Client: The target is an N-acetyltransferase domain-containing protein, or possibly one domain of it: MKIIECKSSELDDVASLFDAYRRFYGQKENLIESTAFISERLNNSDSVIFIAYSGADKPLGFVQLYPSFSSVAMKRMWYLNDLFVNESARKQGVAKSLLQHVKQFAIDTDAFTVKLATAVDNIEAKSLYISEGYTKVTAFDHYTQRVESV

The starting nanobody is: QVQLQESGGGLVQPGGSLRLSCAASGFTVSDDDVGWFRQAPGKEREFVAASYSRFGITNYADSVKGRFTISTDNAKNTVYLQMNSLNSGDTAVYYCAARGRSGYTIARPEGADYWGQGTQVTVSS

Here is the predicted structure of the unmutated complex.
């Protein structure tokens, strides 16, 4: 298994995985829009994407990080927004390997933390994150507002 | 094809300063992760500094923090290493490196797809 950073040459593979990831969360298949979204992230350098390949160069899974900051710590952090493994590649340690790669990347880029959110009923993801050293944060409520231009 | 060429090495007294340059061709330094490594005689190549230009991040080995500064000049497609307060422990061949397609960070030798030929820095009294 080989983990590399997504650049233009990996775009189609990541877009396919990203489209599958969106379908896992109930969205309709739309490879054209998924490709455009990932292409825009790469062109603007507003995320970091790692992709895992098998020894036969088959795409297995991906992770996408958004750059951010902790103002109190006055340090960089990474927000792990997407983690997805193809159904056929599950239970082979792909997600664990991607998380360990993210941890090393965060250390090497002098980041303070890696943060994520997962669905409250996703027991498997919660167990994986805890086993990889993540701690559940309970001290804060999270609020959202949908905004529209006037 | 990617090429990296270091210059600016030489002999310097303890407490002195040097500025190393790494001219890059075949890629744009602002589009890649770039760094500096060094290798003293009989030792393994060790990380010195990295620039993750896309994110505005620099990182340094503990032994050089506060003394060395990595920077880039995009107009000249060049990577620099400003070395201040040099001591005998800084004597080594210094290599410029670029990540390329590696899945590892430029902070590790395995993270560099491309290497320069090296420039000698010697700190002696």
């Amino acid at each position: 298994m080989k983990i590399i950073e997504c650049k233009s040459s990996e775009l189609d593979d990541v877009a396919s995985l990203f489209d599958a990831y969106r379908r896992f969360y109930g969205q309709k298949e739309n490879l054209i829009e998924s490709t455009a979204f990932i292409s825009e992230r790469l062109n603007n350098s507003d995320s970091v994407i790692f992709i895992a390949y098998s020894g036969a160069d088959k795409p297995l899974g991906f992770v996408q990080l958004y750059p951010s900051f902790s103002s109190v710590a006055m340090k960089r952090m990474w927000y792990l927004n997407d983690l997805f493994v193809n159904e056929s590649a599950r239970k082979q340690g792909v997600a664990k390997s991607l998380l360990q790669h993210v941890k090393q990347f965060a250390i090497d880029t002098d980041a303070f933390t890696v943060k994520l959110a997962t669905a409250v009923d996703n027991i498997e993801a919660k167990s994986l994150y805890i086993s990889e050293g993540y701690t559940k944060v309970t001290a804060f409520d999270h609020y959202t507002q949908r905004v529209e231009s006037v | 094809q990617v090429q990296l060429q270091e210059s600016g090495g030489g002999l310097v007294q303890p407490g002195g300063s040097l500025r190393l340059s790494c001219a890059a061709s075949g890629f744009t330094v602002s589009d890649d992760d770039v760094g500096w490594f060094r290798q003293a005689p009989g030792k393994e190549r060790e990380f010195v500094a990295a620039s993750y230009s896309r994110f505005g991040i620099t990182n340094y080995a503990d032994s050089v923090k506060g003394r060395f500064t990595i920077s880039t000049d995009n107009a000249k497609n060049t990577v620099y290493l400003q070395m201040n307060s040099l001591n005998s422990g800084d004597t080594a061949v210094y290599y410029c490196a670029a990540r390329g397609r590696s899945g590892y960070t430029i902070a590790r030798p395995e993270g560099a797809d491309y290497w320069g030929q090296g420039t000698q820095v010697t700190v002696s009294s």

Where do they meet?

Consultant: The site includes the target's Glu5, Lys7 and Glu10, a hydrophobic patch around Val48 and Trp78, and a helix carrying Gln104, Phe105, Asp108 and Thr109. Numbering is sequential along each chain, not by an antibody scheme. All structures and binding effects here are computed, not measured. Each design is compared with the reference, the best so far.

Client: What does Tyr104Thr do in the binder's CDR3?

Consultant: Tyr104 only grazes target His101. The mutation is predicted to improve binding and enters the reference. Threonine makes no lasting contact, so the benefit may come from shedding a poorly used ring.

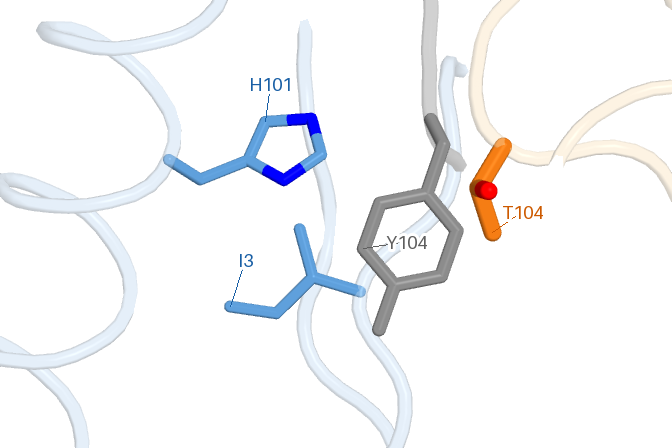
Tyr104Thr near target Ile3 and His101, with the old side chain gray, the new one orange and target residues blue. Each close-up shows one of several predicted models, with close polar atoms joined by dashes; the text counts only contacts that most of the models share.

Client: And Gly56Tyr + Asn59His + Arg101Tyr + Arg108Asp?

Consultant: In CDR2, Gly56 brushes target Arg76, while Asn59 hydrogen-bonds to the target's Asp108 backbone and touches Asp110. In CDR3, Arg101 hydrogen-bonds to target Ser9, and Arg108 meets target Gln104 and forms a salt bridge with Asp108. Predicted binding is greatly reduced, with no reliable pose. Facing one aspartate with another may cause repulsion, but no mutation is isolated.

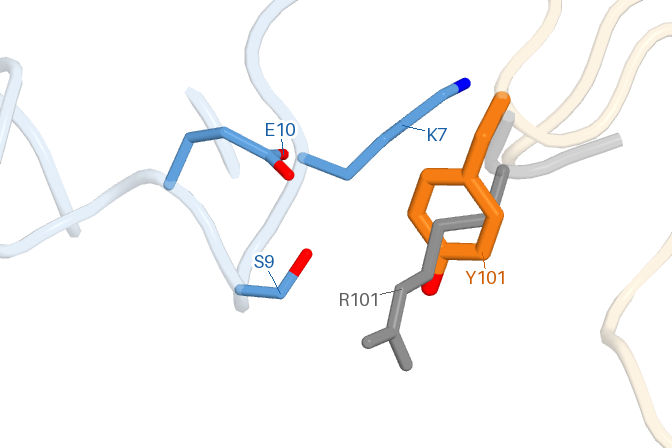
Arg101Tyr beside target Lys7, Ser9 and Glu10.

Client: What about Asp33Phe + Arg54Lys + Arg99Asp + Thr104Tyr?

Consultant: Asp33, in CDR1, lies near the like-charged target Glu5. Arg54 and Arg99 both form salt bridges with Glu5, close to target Lys7, and Arg54 also touches target Ser45. Thr104 has no regular partner. This set is predicted to weaken binding, and its placement is uncertain. Disturbing both bridges could contribute, as could restoring the tyrosine.

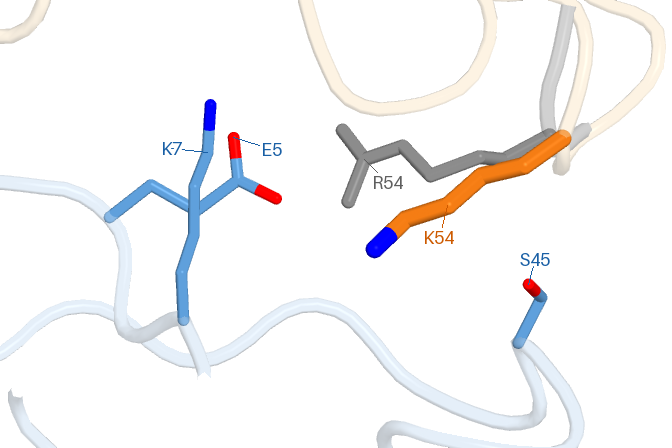
Arg54Lys with target Glu5, Lys7 and Ser45.

Client: How does Phe55Leu fare?

Consultant: This CDR2 phenylalanine rests against target Ser47, Val48 and Trp78, with a backbone hydrogen bond to Arg76. Predicted binding is unchanged, so the reference stays. Leucine retains only the Val48 contact, suggesting that a smaller hydrophobic group suffices.

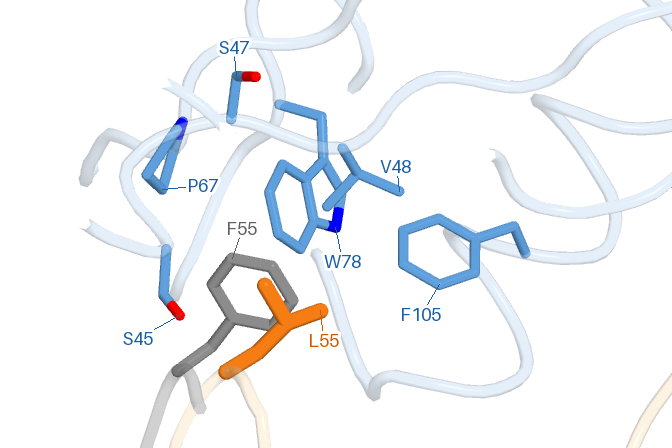
Phe55Leu among target Ser47, Val48, Trp78 and Phe105.

Client: And Arg108Tyr?

Consultant: Arg108 lies against target Gln104 and pairs with the target's Asp108. Replacing it is predicted to impair binding severely, and the model finds no dependable arrangement. Tyrosine lacks the positive charge and flexible reach that probably suit this polar helix face.

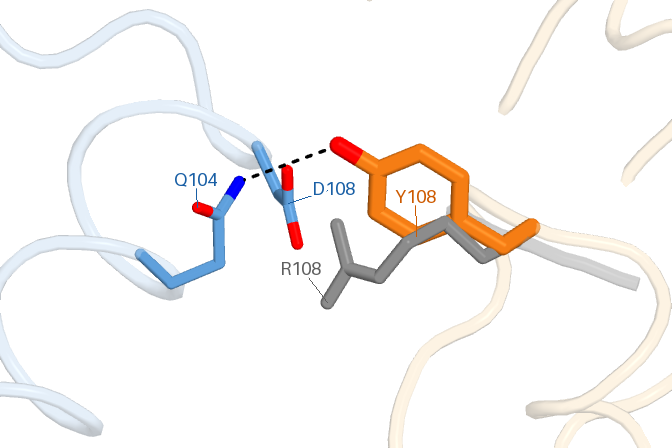
Arg108Tyr beside target Gln104 and Asp108.

Client: What happens with Tyr52Phe?

Consultant: The CDR2 tyrosine sits against target Asp108 and Thr109. Removing its hydroxyl leaves predicted binding about the same, and the mutation is not kept. Phenylalanine preserves both contacts, so the ring seems to do the work. Elsewhere, binder Asp32 gains a salt bridge with target Lys7.

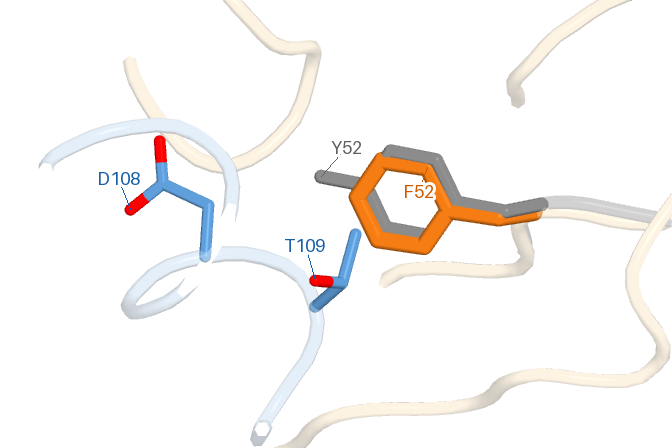
Tyr52Phe against target Asp108 and Thr109.

Client: And Val34Met, in CDR1?

Consultant: Val34 has no persistent target contact. Predicted binding is essentially unchanged, and valine stays. Methionine also misses the target. Binder Asp32 pairs with target Lys7 while binder Arg54 leaves target Ser45, with no evident net effect.

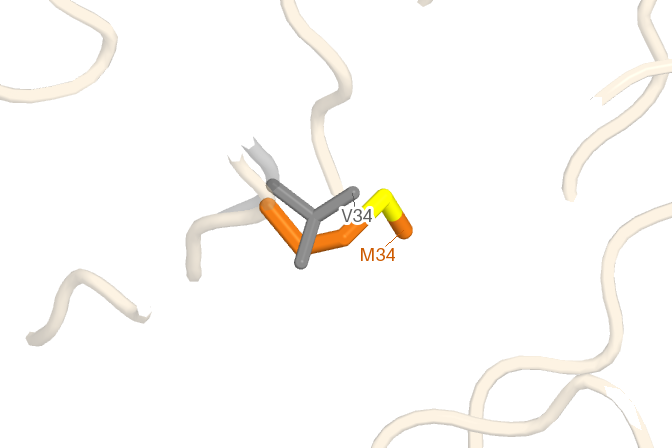
Val34Met, with no target residue close enough to draw.

Client: What does Ile57Leu do?

Consultant: Ile57, in CDR2, nestles against target Arg76, Trp78 and Thr109. The swap is predicted to weaken binding sharply, leaving no trustworthy pose. These side chains are equal in size and similarly hydrophobic, so isoleucine's branching next to the backbone probably matters for fit or loop shape.

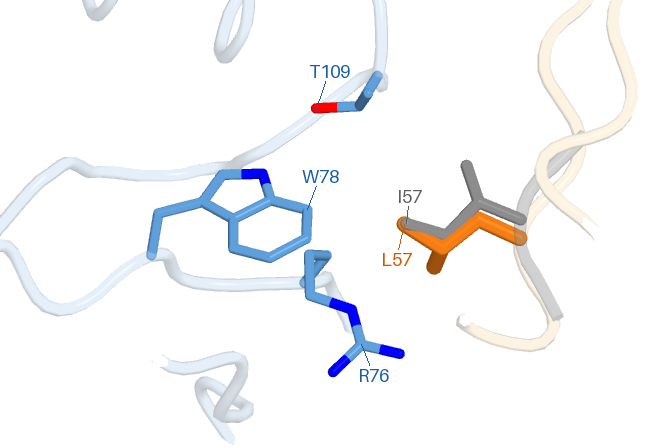
Ile57Leu beside target Arg76, Trp78 and Thr109.

Client: What about Arg54Lys alone?

Consultant: Arg54 bridges to target Glu5 and touches Ser45, with Lys7 nearby. Predicted binding is reduced, and the pose is uncertain. Charge is conserved, so arginine's longer reach and multiple hydrogen-bond donors may be what counts. This could partly explain the earlier set containing this mutation.

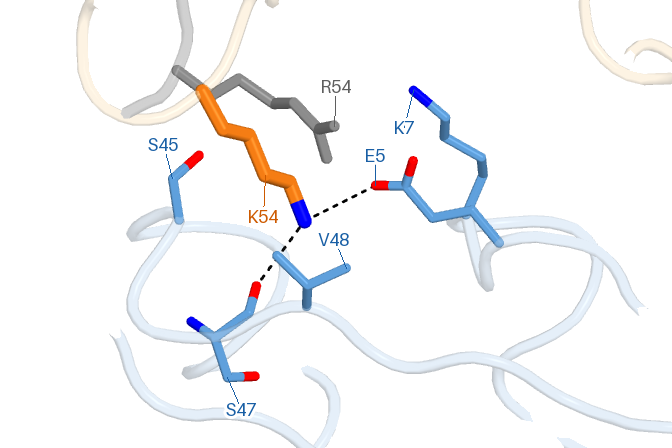
Arg54Lys near target Glu5, Lys7, Ser45 and Ser47.

Client: And Tyr52Met?

Consultant: Again, the ring covers target Asp108 and Thr109. Methionine is predicted to impair binding greatly, and the binder cannot be placed reliably. Given that phenylalanine is tolerated, a flexible chain seems a poor substitute for a flat, rigid surface.

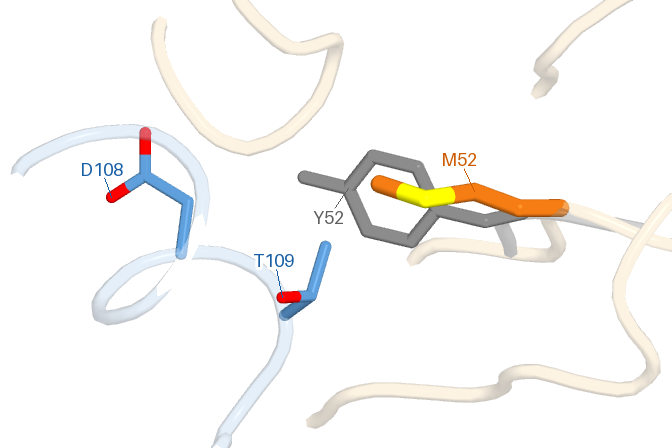
Tyr52Met next to target Asp108 and Thr109.

Client: How about Ala107Asn?

Consultant: This CDR3 alanine tucks against target Asp108. Predicted binding is much reduced, without a convincing pose. There may be too little room for a larger, polar side chain.

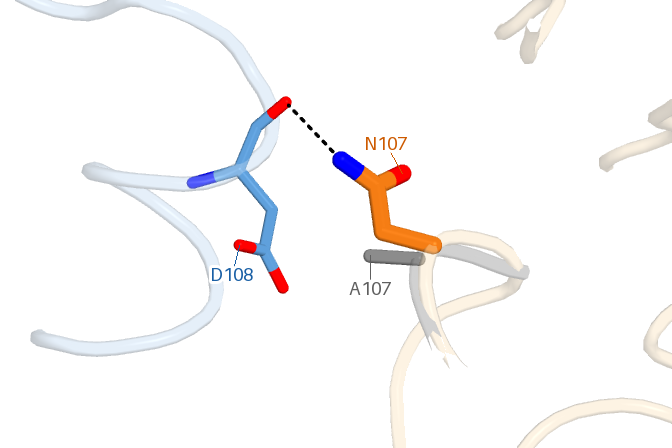
Ala107Asn beside target Asp108.

Client: And Tyr52His?

Consultant: This replaces the same ring over target Asp108 and Thr109. It is predicted to weaken binding greatly, with no settled placement. Histidine is aromatic but smaller and more polar, which points to a preference for a six-membered, largely nonpolar ring.

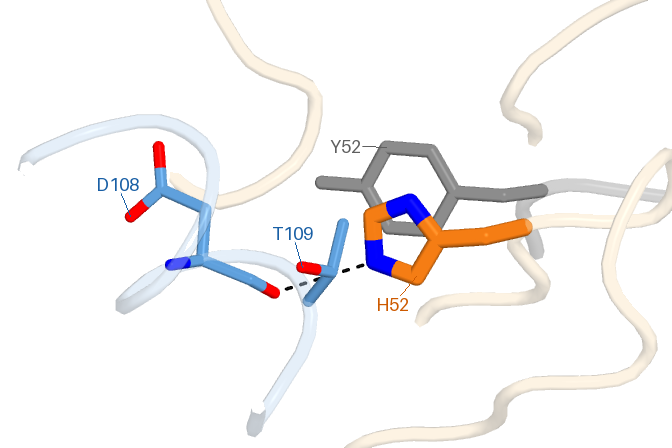
Tyr52His near target Asp108 and Thr109.

Client: What about Tyr52Phe + Phe55Leu + Arg99Lys + Ser102Thr?

Consultant: Tyr52 lies on target Asp108 and Thr109, and Phe55 on the Val48 patch. In CDR3, Arg99 pairs with target Glu5 near Lys7, while Ser102 has no stable partner. Predicted binding is improved, and all four enter the reference.

Phe52 keeps both contacts and Leu55 touches Val48. Lys99 holds the Glu5 bridge without the close approach to Lys7, and Thr102 skims target Ile4. Binder Arg54 gains hydrogen bonds to target Ser45 and the Ser47 backbone. The first two mutations are neutral alone, so the gain may come from the CDR3 pair or from the combination.

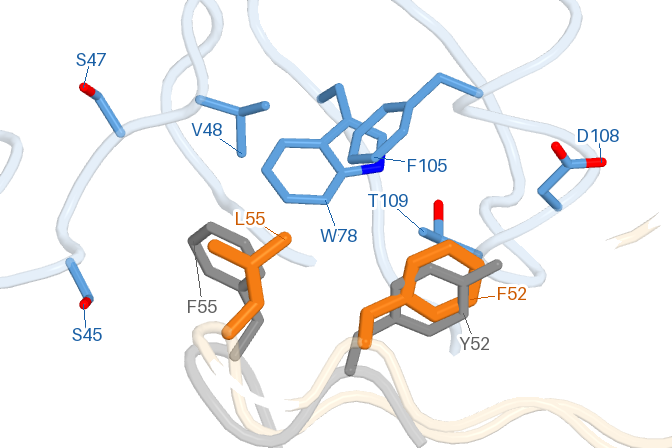
Phe55Leu and Tyr52Phe with target Val48, Trp78, Asp108 and Thr109.

Client: What does Ala112Ile do?

Consultant: Ala112, in CDR3, makes no sustained target contact. The mutation is predicted to strengthen binding greatly and joins the reference. Isoleucine does not engage the target either. Binder Arg101 gains a hydrogen bond to the target's Glu5 backbone, binder Arg54 loses target Ser45, and both arginines approach target Lys7. These shifts do not explain so large a gain, though the added bulk might stabilize the loop.

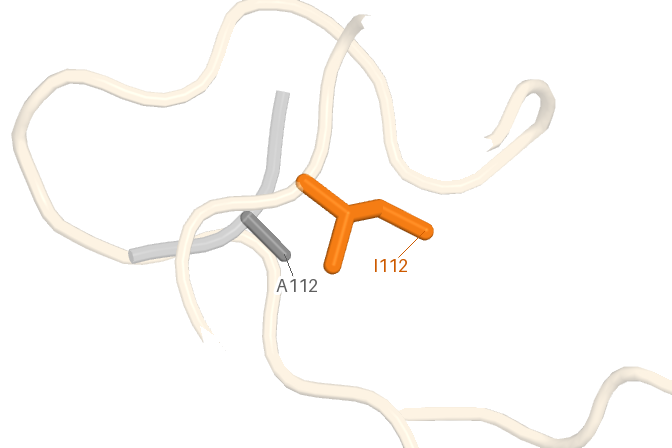
Ala112Ile, with no target residue near enough to show.

Client: And Leu55Tyr + Gly56Lys + Ile57Ser + Arg101Phe?

Consultant: Leu55 now touches target Val48, Trp78 and Phe105. Gly56 makes a backbone hydrogen bond to target Arg76, and Ile57 meets target Arg76, Trp78 and Thr109. Arg101 contacts target Glu5 and Lys7 and forms a salt bridge with Glu10. Predicted binding is greatly reduced, and no credible pose emerges. Lost hydrophobic contact, a missing bridge and a lysine near Arg76 are all plausible causes that this design cannot separate.

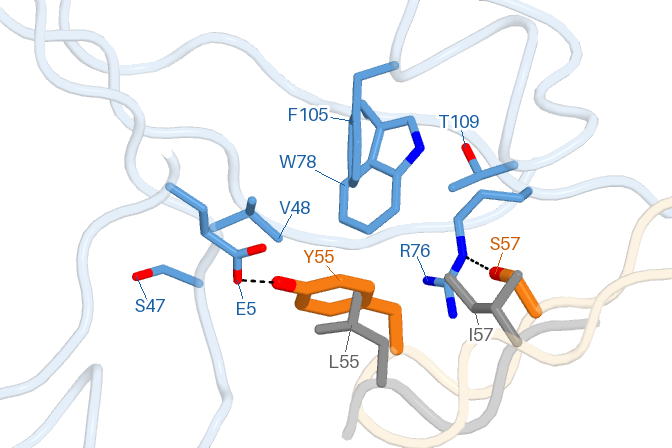
Leu55Tyr and Ile57Ser around target Val48, Arg76, Trp78 and Phe105.

Client: What about Asp31Asn + Phe52Gly + Gly56Arg + Ile57Arg?

Consultant: Asp31, in CDR1, has a backbone hydrogen bond with target Lys7. Phe52 covers target Asp108 and Thr109, while Gly56 and Ile57 adjoin target Arg76, with Ile57 also reaching Trp78 and Thr109. Together the mutations are predicted to impair binding heavily, leaving the pose unresolved. Deleting the ring and crowding Arg76 with positive charges may both contribute.

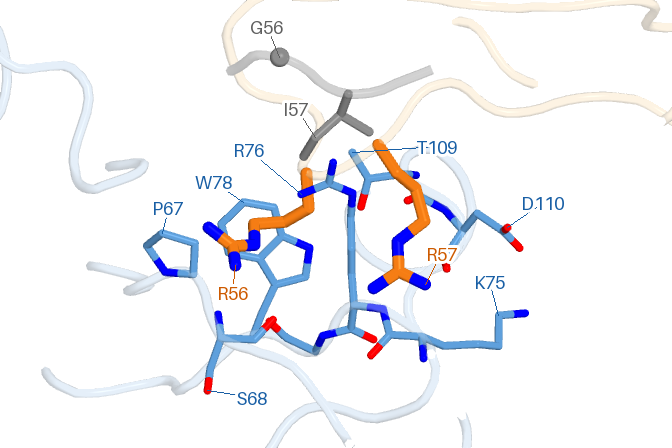
Ile57Arg and Gly56Arg, laid onto the reference pose, near target Lys75, Arg76 and Trp78.

Client: And Ile106Leu?

Consultant: This CDR3 isoleucine leans on target Asp108. Predicted binding is reduced. Leucine trades that packing for a backbone hydrogen bond to Asp108, and binder Arg54 gains hydrogen bonds to target Ser45 and Ser47. The extra bonds apparently do not compensate for losing isoleucine's shape.

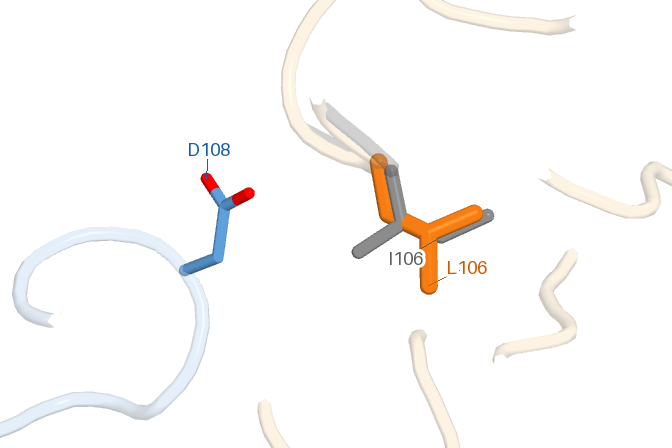
Ile106Leu beside target Asp108.

Client: How does Asp31Ile fare?

Consultant: Asp31 makes that backbone hydrogen bond with target Lys7. The change is predicted to weaken binding. Isoleucine has no consistent contact, although binder Asp32 pairs with Lys7 and binder Ile106 gains a backbone hydrogen bond to target Asp108. An acidic residue probably suits the lysine's surroundings better than a hydrophobic one.

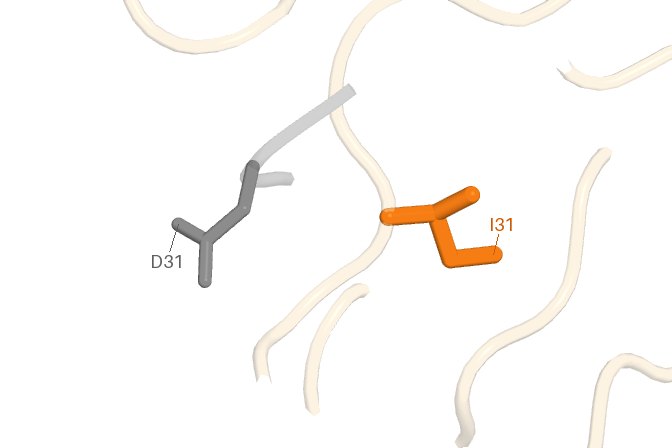
Asp31Ile, with the old binder laid onto the new pose and no target residue close enough to draw.

Client: Which design is best overall?

Consultant: The one carrying Tyr52Phe + Phe55Leu + Arg99Lys + Ser102Thr + Tyr104Thr + Ala112Ile. Its predicted binding is greatly improved over the start, and its modelled interface is confident. Its sequence is: QVQLQESGGGLVQPGGSLRLSCAASGFTVSDDDVGWFRQAPGKEREFVAASFSRLGITNYADSVKGRFTISTDNAKNTVYLQMNSLNSGDTAVYYCAAKGRTGTTIARPEGIDYWGQGTQVTVSS

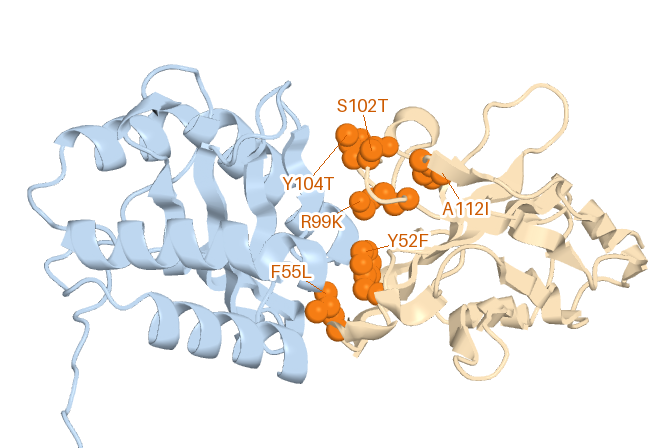
The final complex, with the target pale blue, the binder pale orange and side chains that differ from the start as orange spheres.

Client: What does this target want from a binder?

Consultant: The predictions favor a hydrophobic CDR2 against the target's Val48, Trp78 and Thr109: phenylalanine or tyrosine at binder position 52, leucine or phenylalanine at 55, and isoleucine at 57. Along the target's Gln104 and Asp108, they favor binder Ile106, a small Ala107 and Arg108, with Asn59 and Thr105 supplying hydrogen bonds.

At the charged end, they favor binder Arg54 facing target Glu5 and binder Asp31 near target Lys7. Binder Arg101 pairs with target Glu10, though its value is never isolated. Without steady target contact, Thr104 and especially Ile112 are also preferred.

The predictions argue against losing the six-membered ring at 52, enlarging 107 or replacing Arg108, and less conclusively against bulky residues at 56. Conservative swaps need care too: leucine at 57 or 106 and lysine at 54 are each predicted to weaken binding.